# Engineering a nanobody against rice ERV1

The target was the ERV/ALR sulfhydryl oxidase domain of the FAD-linked sulfhydryl oxidase ERV1 from Oryza sativa subsp. japonica.

Target sequence: APLTKEEVGRATWMLLHTIAAQFPDEPTRQQRRDARELMAIISRLYPCKECAEHFKEVLKANPVQAGSQAEFSQWLCYVHNVVNRSLGKPIFPCQRVNARW

Starting nanobody, numbered sequentially along the chain: QLQLVETGGGLVKPGGSLRLSCVVSGFSISNLIMAWVRQAPGKELEWVSTIFVSSGKTYYEDSVRGRFTISTDNAKNTLYLQMSSLKPEDTAVYYCAREGGYPRGPRNGLGPWGQGTQVTVSS

The two are predicted to dock like this:
């Protein structure tokens, strides 16, 4: 059976946080571009149109920050919490993001 | 240099109404995500409402939905919270904040906020 929106969302966030946890401490220009492009592509292709449009708005207000692993992980956690708040879901304390992922 | 100043609080009887204002200086709110949060005596900070200022989409914590309305006046760089049908449980210091908040640090995506404005709902 097709995955639910909740299941797809959970899997997507797991992937994104794992990517951020393994992001280089000193990323190249190309690696920084890749992080930005990844987020933009997700906002266009995500298989829930309403969710994708919402994510685009979040990214517009909070441009991707990928100057280091620490910066990217924190940025992603803040954005994730913005989305969770819009959905009425629990908030994750971002000072613990590296321990979780 | 960055400031958010909340006003409009006061003492009101149950069932009453108040309008809170948050005047923002040092940055434009027009493309941001803005929020109201509150802290009751002895309790942790609680999210109340969010507005995506560019699109006008709004979101509310369950206990205030239908009673509170978040809005902005972008020309005045000001955020509002219209509160009606107030209950004693709404008693708190209310703060406005930017959601996401990068690069402002790790307040779980909420910050910065001002000094707050006290709302007291009591017989």
């Amino acid at each position: 059976a097709p995955l639910t929106k909740e299941e797809v969302g959970r899997a997507t966030w797991m992937l994104l946080h794992t990517i951020a946890a393994q992001f280089p401490d000193e990323p190249t220009r190309q690696q920084r571009r890749d992080a930005r492009e990844l987020m933009a592509i997700i906002s266009r292709l995500y298989p829930c149109k309403e969710c994708a449009e919402h994510f685009k708005e979040v990214l517009k207000a909070n441009p991707v920050q990928a100057g280091s692993q620490a910066e990217f992980s924190q940025w992603l956690c803040y954005v994730h919490n913005v989305v969770n708040r819009s959905l009425g879901k629990p908030i994750f304390p971002c000072q613990r993001v590296n321990a979780r992922w | 240099q960055l400031q958010l100043v909340e006003t409009g609080g006061g003492l009101v009887k149950p069932g009453g109404s108040l309008r809170l204002s948050c005047v923002v200086s040092g940055f434009s709110i027009s493309n941001l995500i803005m929020a109201w949060v509150r802290q009751a005596p002895g309790k942790e900070l609680e999210w109340v409402s969010t507005i995506f200022v560019s699109s006008g989409k709004t979101y509310y914590e369950d206990s205030v939905r239908g009673r509170f309305t978040i809005s902005t006046d972008n020309a005045k760089n000001t955020l509002y919270l219209q509160m009606s049908s107030l209950k004693p449980e709404d008693t708190a210091v209310y703060y406005c904040a930017r959601e996401g908040g990068y690069p402002r640090g790790p307040r779980n995506g909420l910050g910065p906020w001002g000094q707050g404005t006290q709302v007291t709902v009591s017989s």

All structures and outcomes here were computed rather than measured, and real binding may differ.

## CDR3 and the CDR2 contacts

The predicted outcome of Arg107→Tyr, in the binder's CDR3, was a gain in binding. Neither side chain made a lasting contact with the target, although binder Glu99 newly packed against target Val82. Any benefit was therefore probably indirect, perhaps through the shape of the loop. This variant became the parent, the design on which further swaps were made.

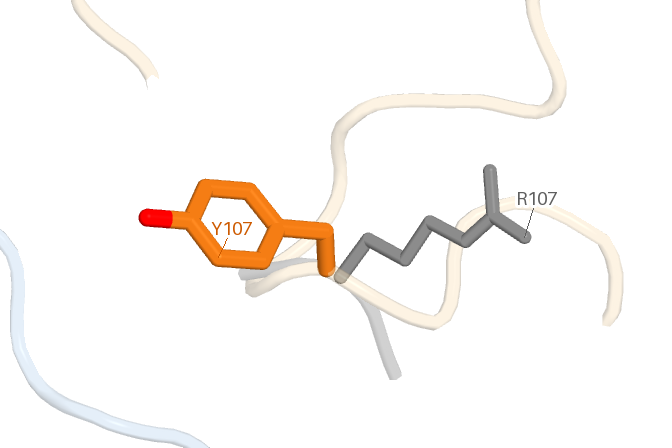
Arg107→Tyr, with the old side chain gray and the new one orange; target residues, blue in close-ups, are here too distant to be drawn. These views use one predicted model apiece and draw its polar contacts as dashes; the text goes by what most predictions agree on, which may be fewer bonds.

Next came Tyr59→Leu in CDR2, which badly hurt predicted binding. Tyr59 had hydrogen-bonded to target His54 and rested against both His54 and Ser86. With leucine, the binder could not be placed reliably, suggesting that a shorter, branched side chain was a poor substitute for the phenol ring.

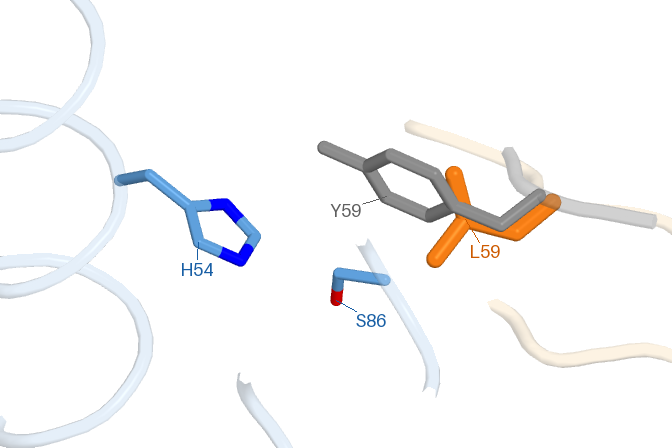
Tyr59→Leu beside target His54 and Ser86.

When Lys57→Arg, Asn108→Tyr and Gly109→Trp were introduced together, modelled binding declined sharply. In the parent, CDR2's Lys57 formed a salt bridge with target Glu57, Asn108 contacted target Arg85, Ile91 and Cys94, and Gly109 grazed target Tyr78 and Arg85. The variant had no dependable pose. Tryptophan may have been too bulky for a glycine site, but no swap could be singled out.

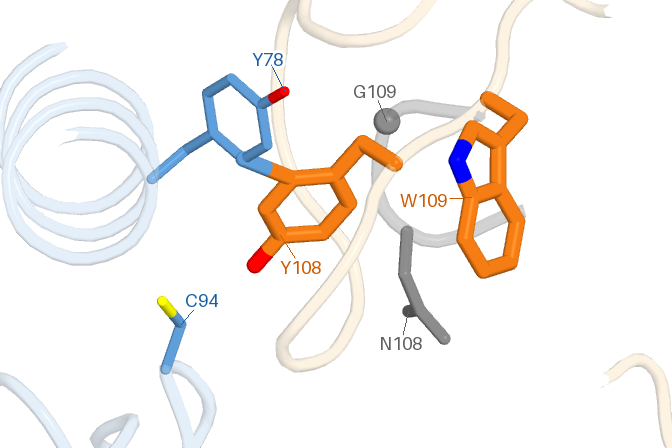
Asn108→Tyr and Gly109→Trp with target Tyr78 and Cys94, the parent overlaid on the variant's pose.

With Asn108→Tyr alone, the binder's affinity was expected to fall. Asparagine had packed against target Ile91 and hydrogen-bonded to Arg85 and the Cys94 backbone. Tyrosine exchanged these partners for target Pro93 and Gln95, and binder Pro106 also engaged Gln95. The new contacts apparently did not repay the loss of the old ones, and the parent kept Asn108.

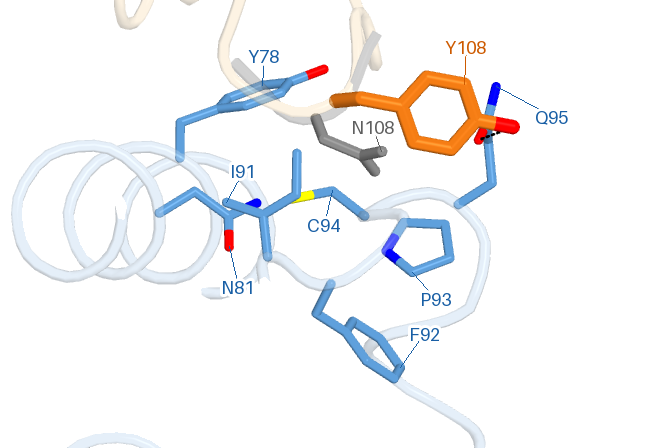
Asn108→Tyr among target Ile91, Pro93, Cys94 and Gln95.

## Around target Arg85

The CDR3 combination of Arg98→Gln, Glu99→Asn and Leu110→Trp was predicted to be strongly affinity-reducing. Arg98 had hydrogen-bonded to target Asn62 and the Ala61 backbone, while Glu99 paired with the charge of target Arg85 and Leu110 lay against that same arginine. No convincing pose remained. Removing the salt bridge was one plausible cause, inseparable here from the other changes.

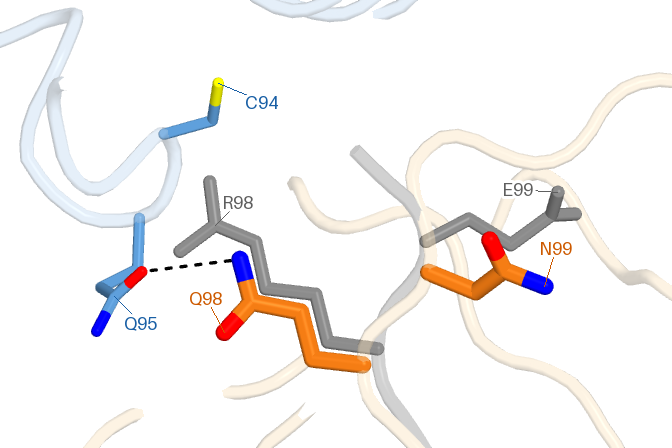
Glu99→Asn and Arg98→Gln with target Cys94 and Gln95, the parent overlaid on the variant's pose.

Engineered into the parent together, Ser54→Asp, Pro106→Asn and Asn108→Trp roughly preserved computed binding. Asp54 turned a glancing CDR2 contact with target Lys60 into a salt bridge, and the Asn106 backbone bonded to target Tyr78. Trp108 covered target Ile91 and Pro93 while its backbone bonded to Asn81 and Arg85, and binder Tyr107 settled along target residues 93 to 95. Binder Glu99, however, left target Val82. The added contacts brought no net advantage, so the parent stayed.

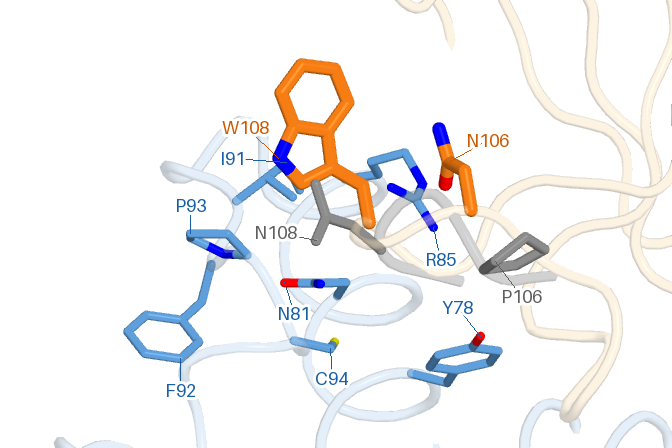
Asn108→Trp and Pro106→Asn with target Tyr78, Asn81, Arg85, Ile91 and Pro93.

The outcome of Glu99→Asp was a large gain in predicted binding. Aspartate, one methylene shorter, kept the salt bridge to target Arg85, gave up glutamate's packing against Val82 and Arg85, and bonded through its backbone to target Asn62. Binder Phe52 now reached Val82, and the backbone of binder Pro103 bonded to target Tyr78. The shorter acid may have let the loops sit more snugly while preserving the charge pair. This variant became the parent.

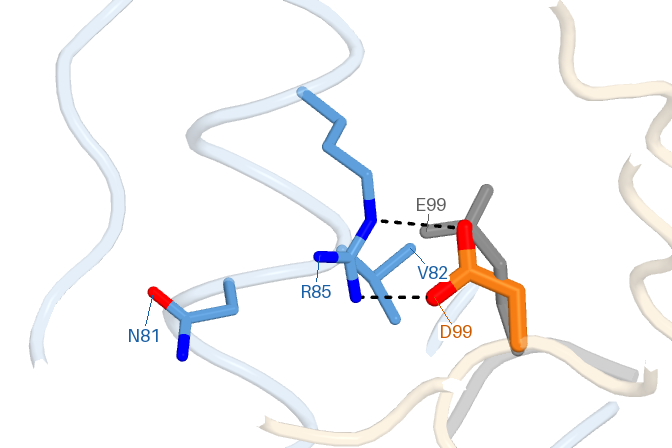
Glu99→Asp beside target Asn81, Val82 and Arg85.

## CDR1 and the first half of CDR3

The next swap, Ile33→Glu in CDR1, severely hurt modelled binding. Isoleucine had rested on target Ala61, and with glutamate the binder found no trustworthy placement. A carboxylate is costly to strip of water, and this largely nonpolar patch probably offered it nothing in return.

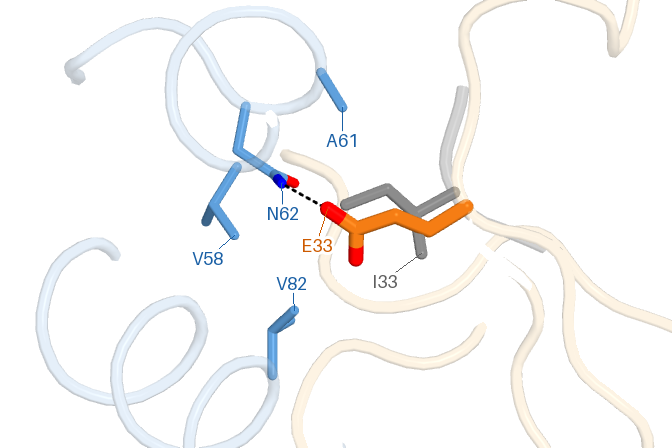
Ile33→Glu with target Val58, Ala61, Asn62 and Val82.

When Arg104→Tyr was introduced into CDR3, predicted binding probably declined. Arginine had only brushed target Tyr78, and tyrosine made no persistent contact. The backbone bond from binder Pro103 to Tyr78 disappeared, which hinted at a shift in the loop. The swap was not kept.

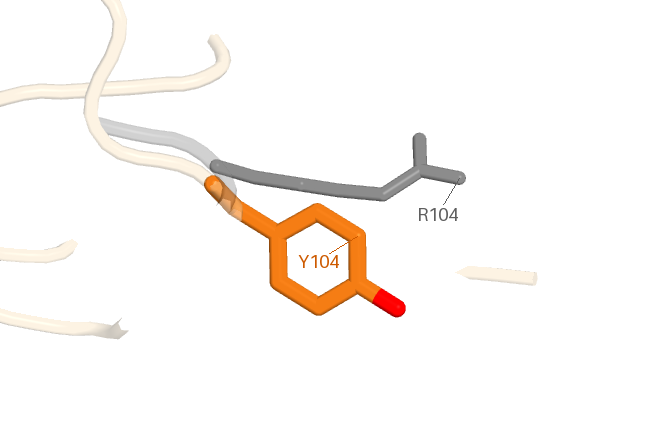
Arg104→Tyr, with no target residue near enough to be drawn.

A binder carrying Asp99→Trp was expected to have far lower affinity. The salt bridge to target Arg85 and the backbone bond to Asn62 were lost, and the nanobody docked differently, with Trp99 against target Gln74 and Gln95. A large neutral ring seemed unable to hold the position that a small acid had secured.

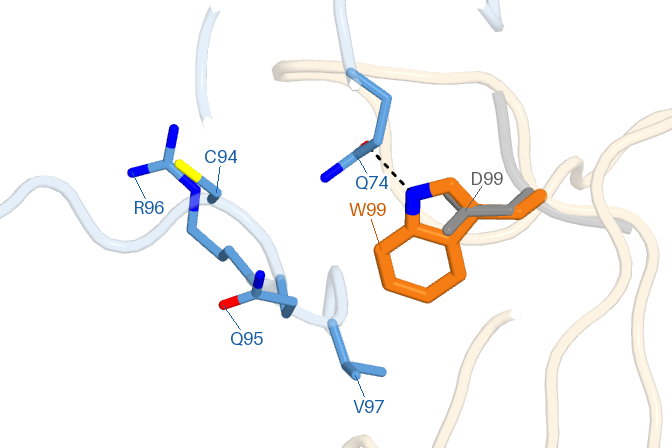
Asp99→Trp with target Gln74, Cys94 and Gln95, the parent overlaid on the variant's pose.

Leu32→Tyr, in CDR1, was computed to be strongly affinity-reducing. Both side chains merely skimmed target Ala61, and the contact changes appeared in CDR2. Binder Phe52 lost target His54 and Val82 while gaining Ser86, and binder Lys57 switched its salt bridge from target Glu57 to Glu50. The larger residue may thus have displaced the neighboring loop along the target.

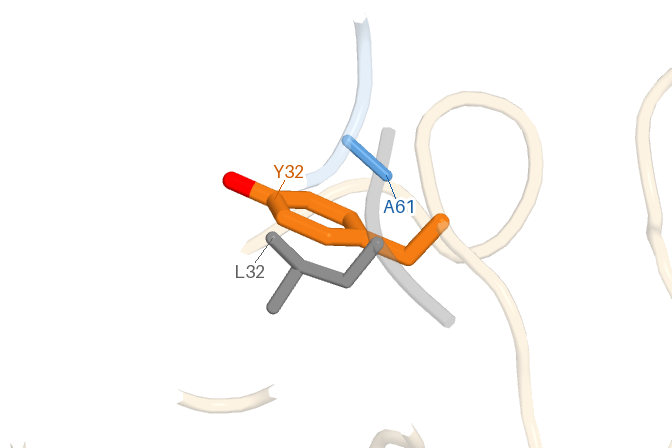
Leu32→Tyr beside target Ala61.

## Around target Tyr78 and Ile91

Built into the parent together, Lys57→Ser, Tyr102→Phe and Asn108→Asp loosened predicted binding. Ser57 lost the salt bridge to target Glu57. Phe102 still met target Gln65, Glu71 and Tyr78, but no longer Gln74 or Trp75. Asp108 kept most of asparagine's contacts, except the backbone bond to target Asn81. Each swap gave something up, so the cost could not be assigned to any one.

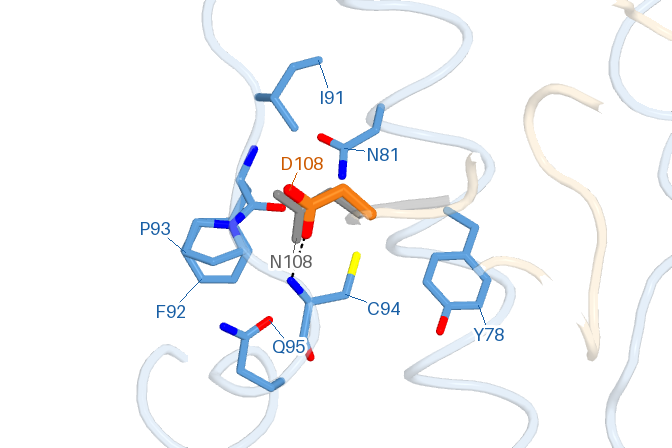
Asn108→Asp among target Tyr78, Asn81, Ile91 and Cys94.

The modelled outcome of Asn108→Gly was a large loss of binding. Glycine retained the backbone bonds to target Asn81 and Arg85 but had no side chain to meet Ile91 or the Cys94 backbone. Binder Arg98 and Asp99 also lost their bonds to target Asn62, which other CDR3 residues took over. A side chain at 108 appeared to help seat the whole loop.

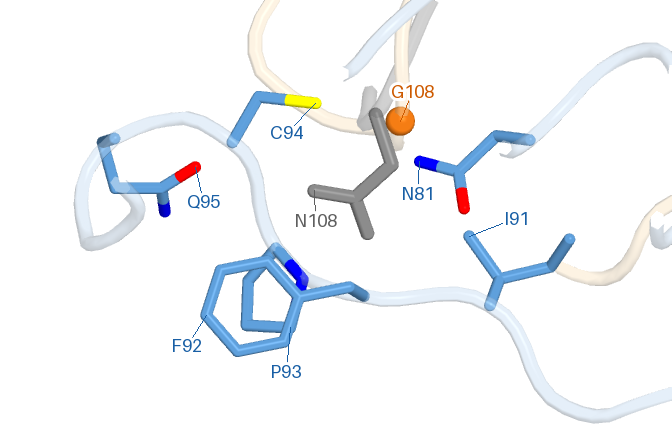
Asn108→Gly with target Asn81, Ile91 and Cys94.

Then came Pro103→Leu, which greatly hurt predicted binding. The backbone bond to target Tyr78 survived, but binder Phe52, Asp99 and Tyr102 lost contact with target Val82, Asn62 and Glu71, respectively. Proline restricts backbone rotation, and its value here probably lay in shaping CDR3.

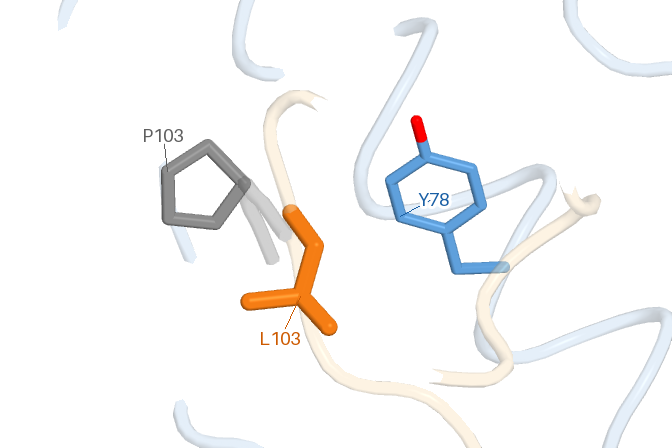
Pro103→Leu beside target Tyr78.

When Ser28→Thr, Pro106→Asn and Asn108→Tyr were introduced together, computed binding improved slightly. Position 28, in CDR1, made no stable contact before or after. The Asn106 backbone bonded to target Tyr78, which proline had only grazed. Tyr108 kept the backbone bonds to target Asn81 and Arg85 and spread across Ile91, Phe92 and Pro93. Binder Tyr107 took over bonding to the target's Cys94 backbone and lay against Pro93 and Gln95.

Asn108→Tyr alone had been unfavorable in an earlier parent, so its effect seemed to depend on context, possibly on Asp99 or the removal of Pro106. All three swaps were carried forward.

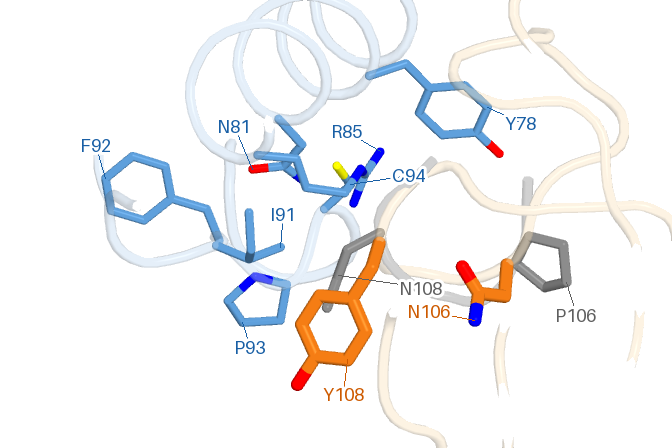
Asn108→Tyr and Pro106→Asn with target Tyr78, Asn81, Arg85, Ile91, Phe92 and Pro93.

With Asn106→Tyr, affinity was expected to hold about steady. Residue 106 lost its backbone bond to target Tyr78, and binder Tyr107 let go of target residues 93 to 95. In exchange, binder Phe52 regained target Val82 and binder Pro103 bonded again to Tyr78. The two arrangements appeared comparable, and the parent kept Asn106.

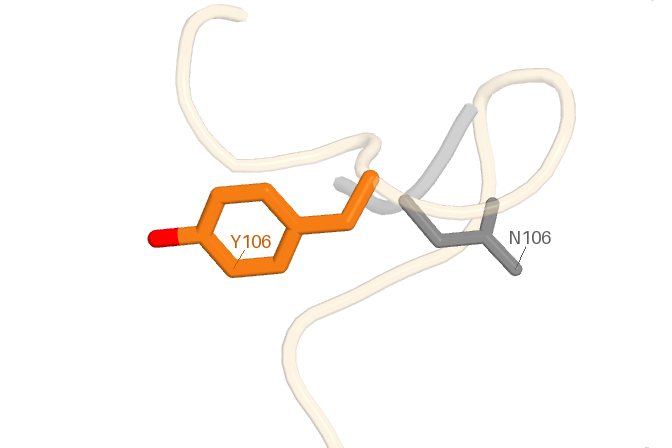
Asn106→Tyr, with no target residue near enough to be drawn.

## The target helix bearing His54

The combination of Ile33→Met, Phe52→His and Tyr108→Trp was predicted to be strongly affinity-reducing. Ile33 had covered target Val58 and Ala61, Phe52 had lain against target His54, Glu57 and Val58, and Tyr108 had spanned target residues 91 to 93. The variant could not be docked with confidence. Since Trp108 had been tolerated in another background, the more flexible methionine and more polar histidine were the likelier causes, though neither was tested alone.

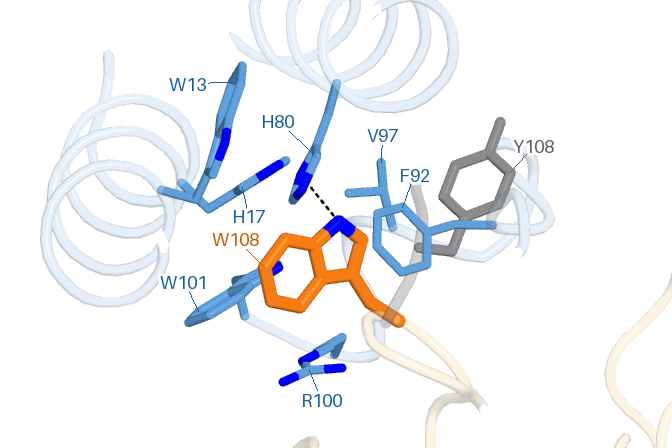
Tyr108→Trp with target Trp13, His17, His80 and Phe92, the parent overlaid on the variant's pose.

Engineered into the parent, Tyr59→Ser loosened modelled binding. Tyrosine had packed against target His54 and Ser86, whereas serine scarcely reached Ser86. A new hydrogen bond from binder Lys57 to His54 did not make up the difference. Taken with the leucine variant, this suggested that neither a small hydroxyl-bearing side chain nor an aliphatic one could replace the ring.

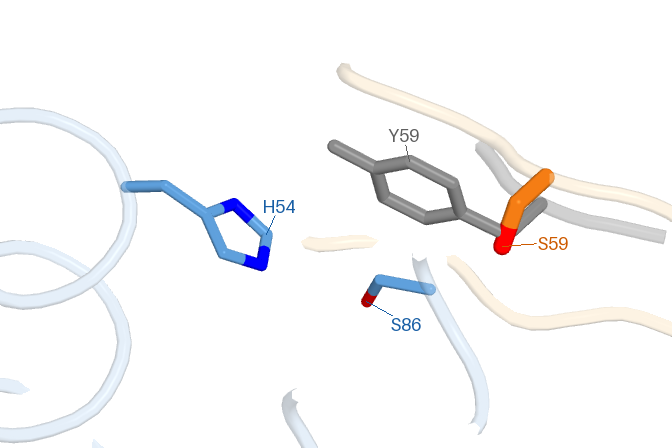
Tyr59→Ser beside target His54 and Ser86.

## The whole interface

The best design carried Ser28→Thr, Glu99→Asp, Pro106→Asn, Arg107→Tyr and Asn108→Tyr. Its interface was modelled with confidence, and it was predicted to bind far better than the starting nanobody.

Final sequence: QLQLVETGGGLVKPGGSLRLSCVVSGFTISNLIMAWVRQAPGKELEWVSTIFVSSGKTYYEDSVRGRFTISTDNAKNTLYLQMSSLKPEDTAVYYCARDGGYPRGNYYGLGPWGQGTQVTVSS

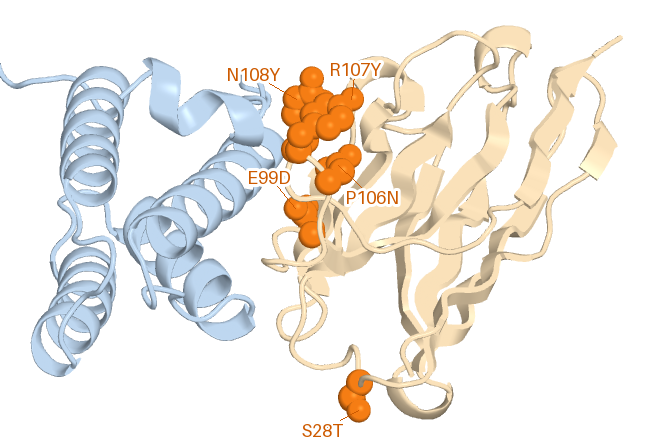
The final complex, with the target pale blue, the binder pale orange and the side chains that differ from the start as orange spheres.

The predictions favored a short acid at binder position 99, paired with target Arg85, against which binder Trp47 and Leu110 also packed. Along the target helix from His54 to Ala61, they favored a binder with nonpolar Ile33, aromatic Phe52 and Tyr59, and Lys57 opposite target Glu57, although positions 52 and 57 were changed only in combinations.

In CDR3, the preferred designs kept Arg98 bonded to target Ala61 and Asn62, and Tyr102 lying across the target surface from Gln65 to Tyr78. Tyrosine was preferred to arginine at 107. Position 108 did best with its backbone bonded to target Asn81 and Arg85 and its side chain on Ile91, as asparagine or, in a suitable loop, tyrosine.

The predictions disfavored a negative charge at binder position 33, a bulky neutral ring at 99, loss of the ring at 59 and glycine at 108. They also argued against enlarging Leu32 or replacing Pro103, whose side chains made little contact themselves but seemed to keep the contacting residues in place.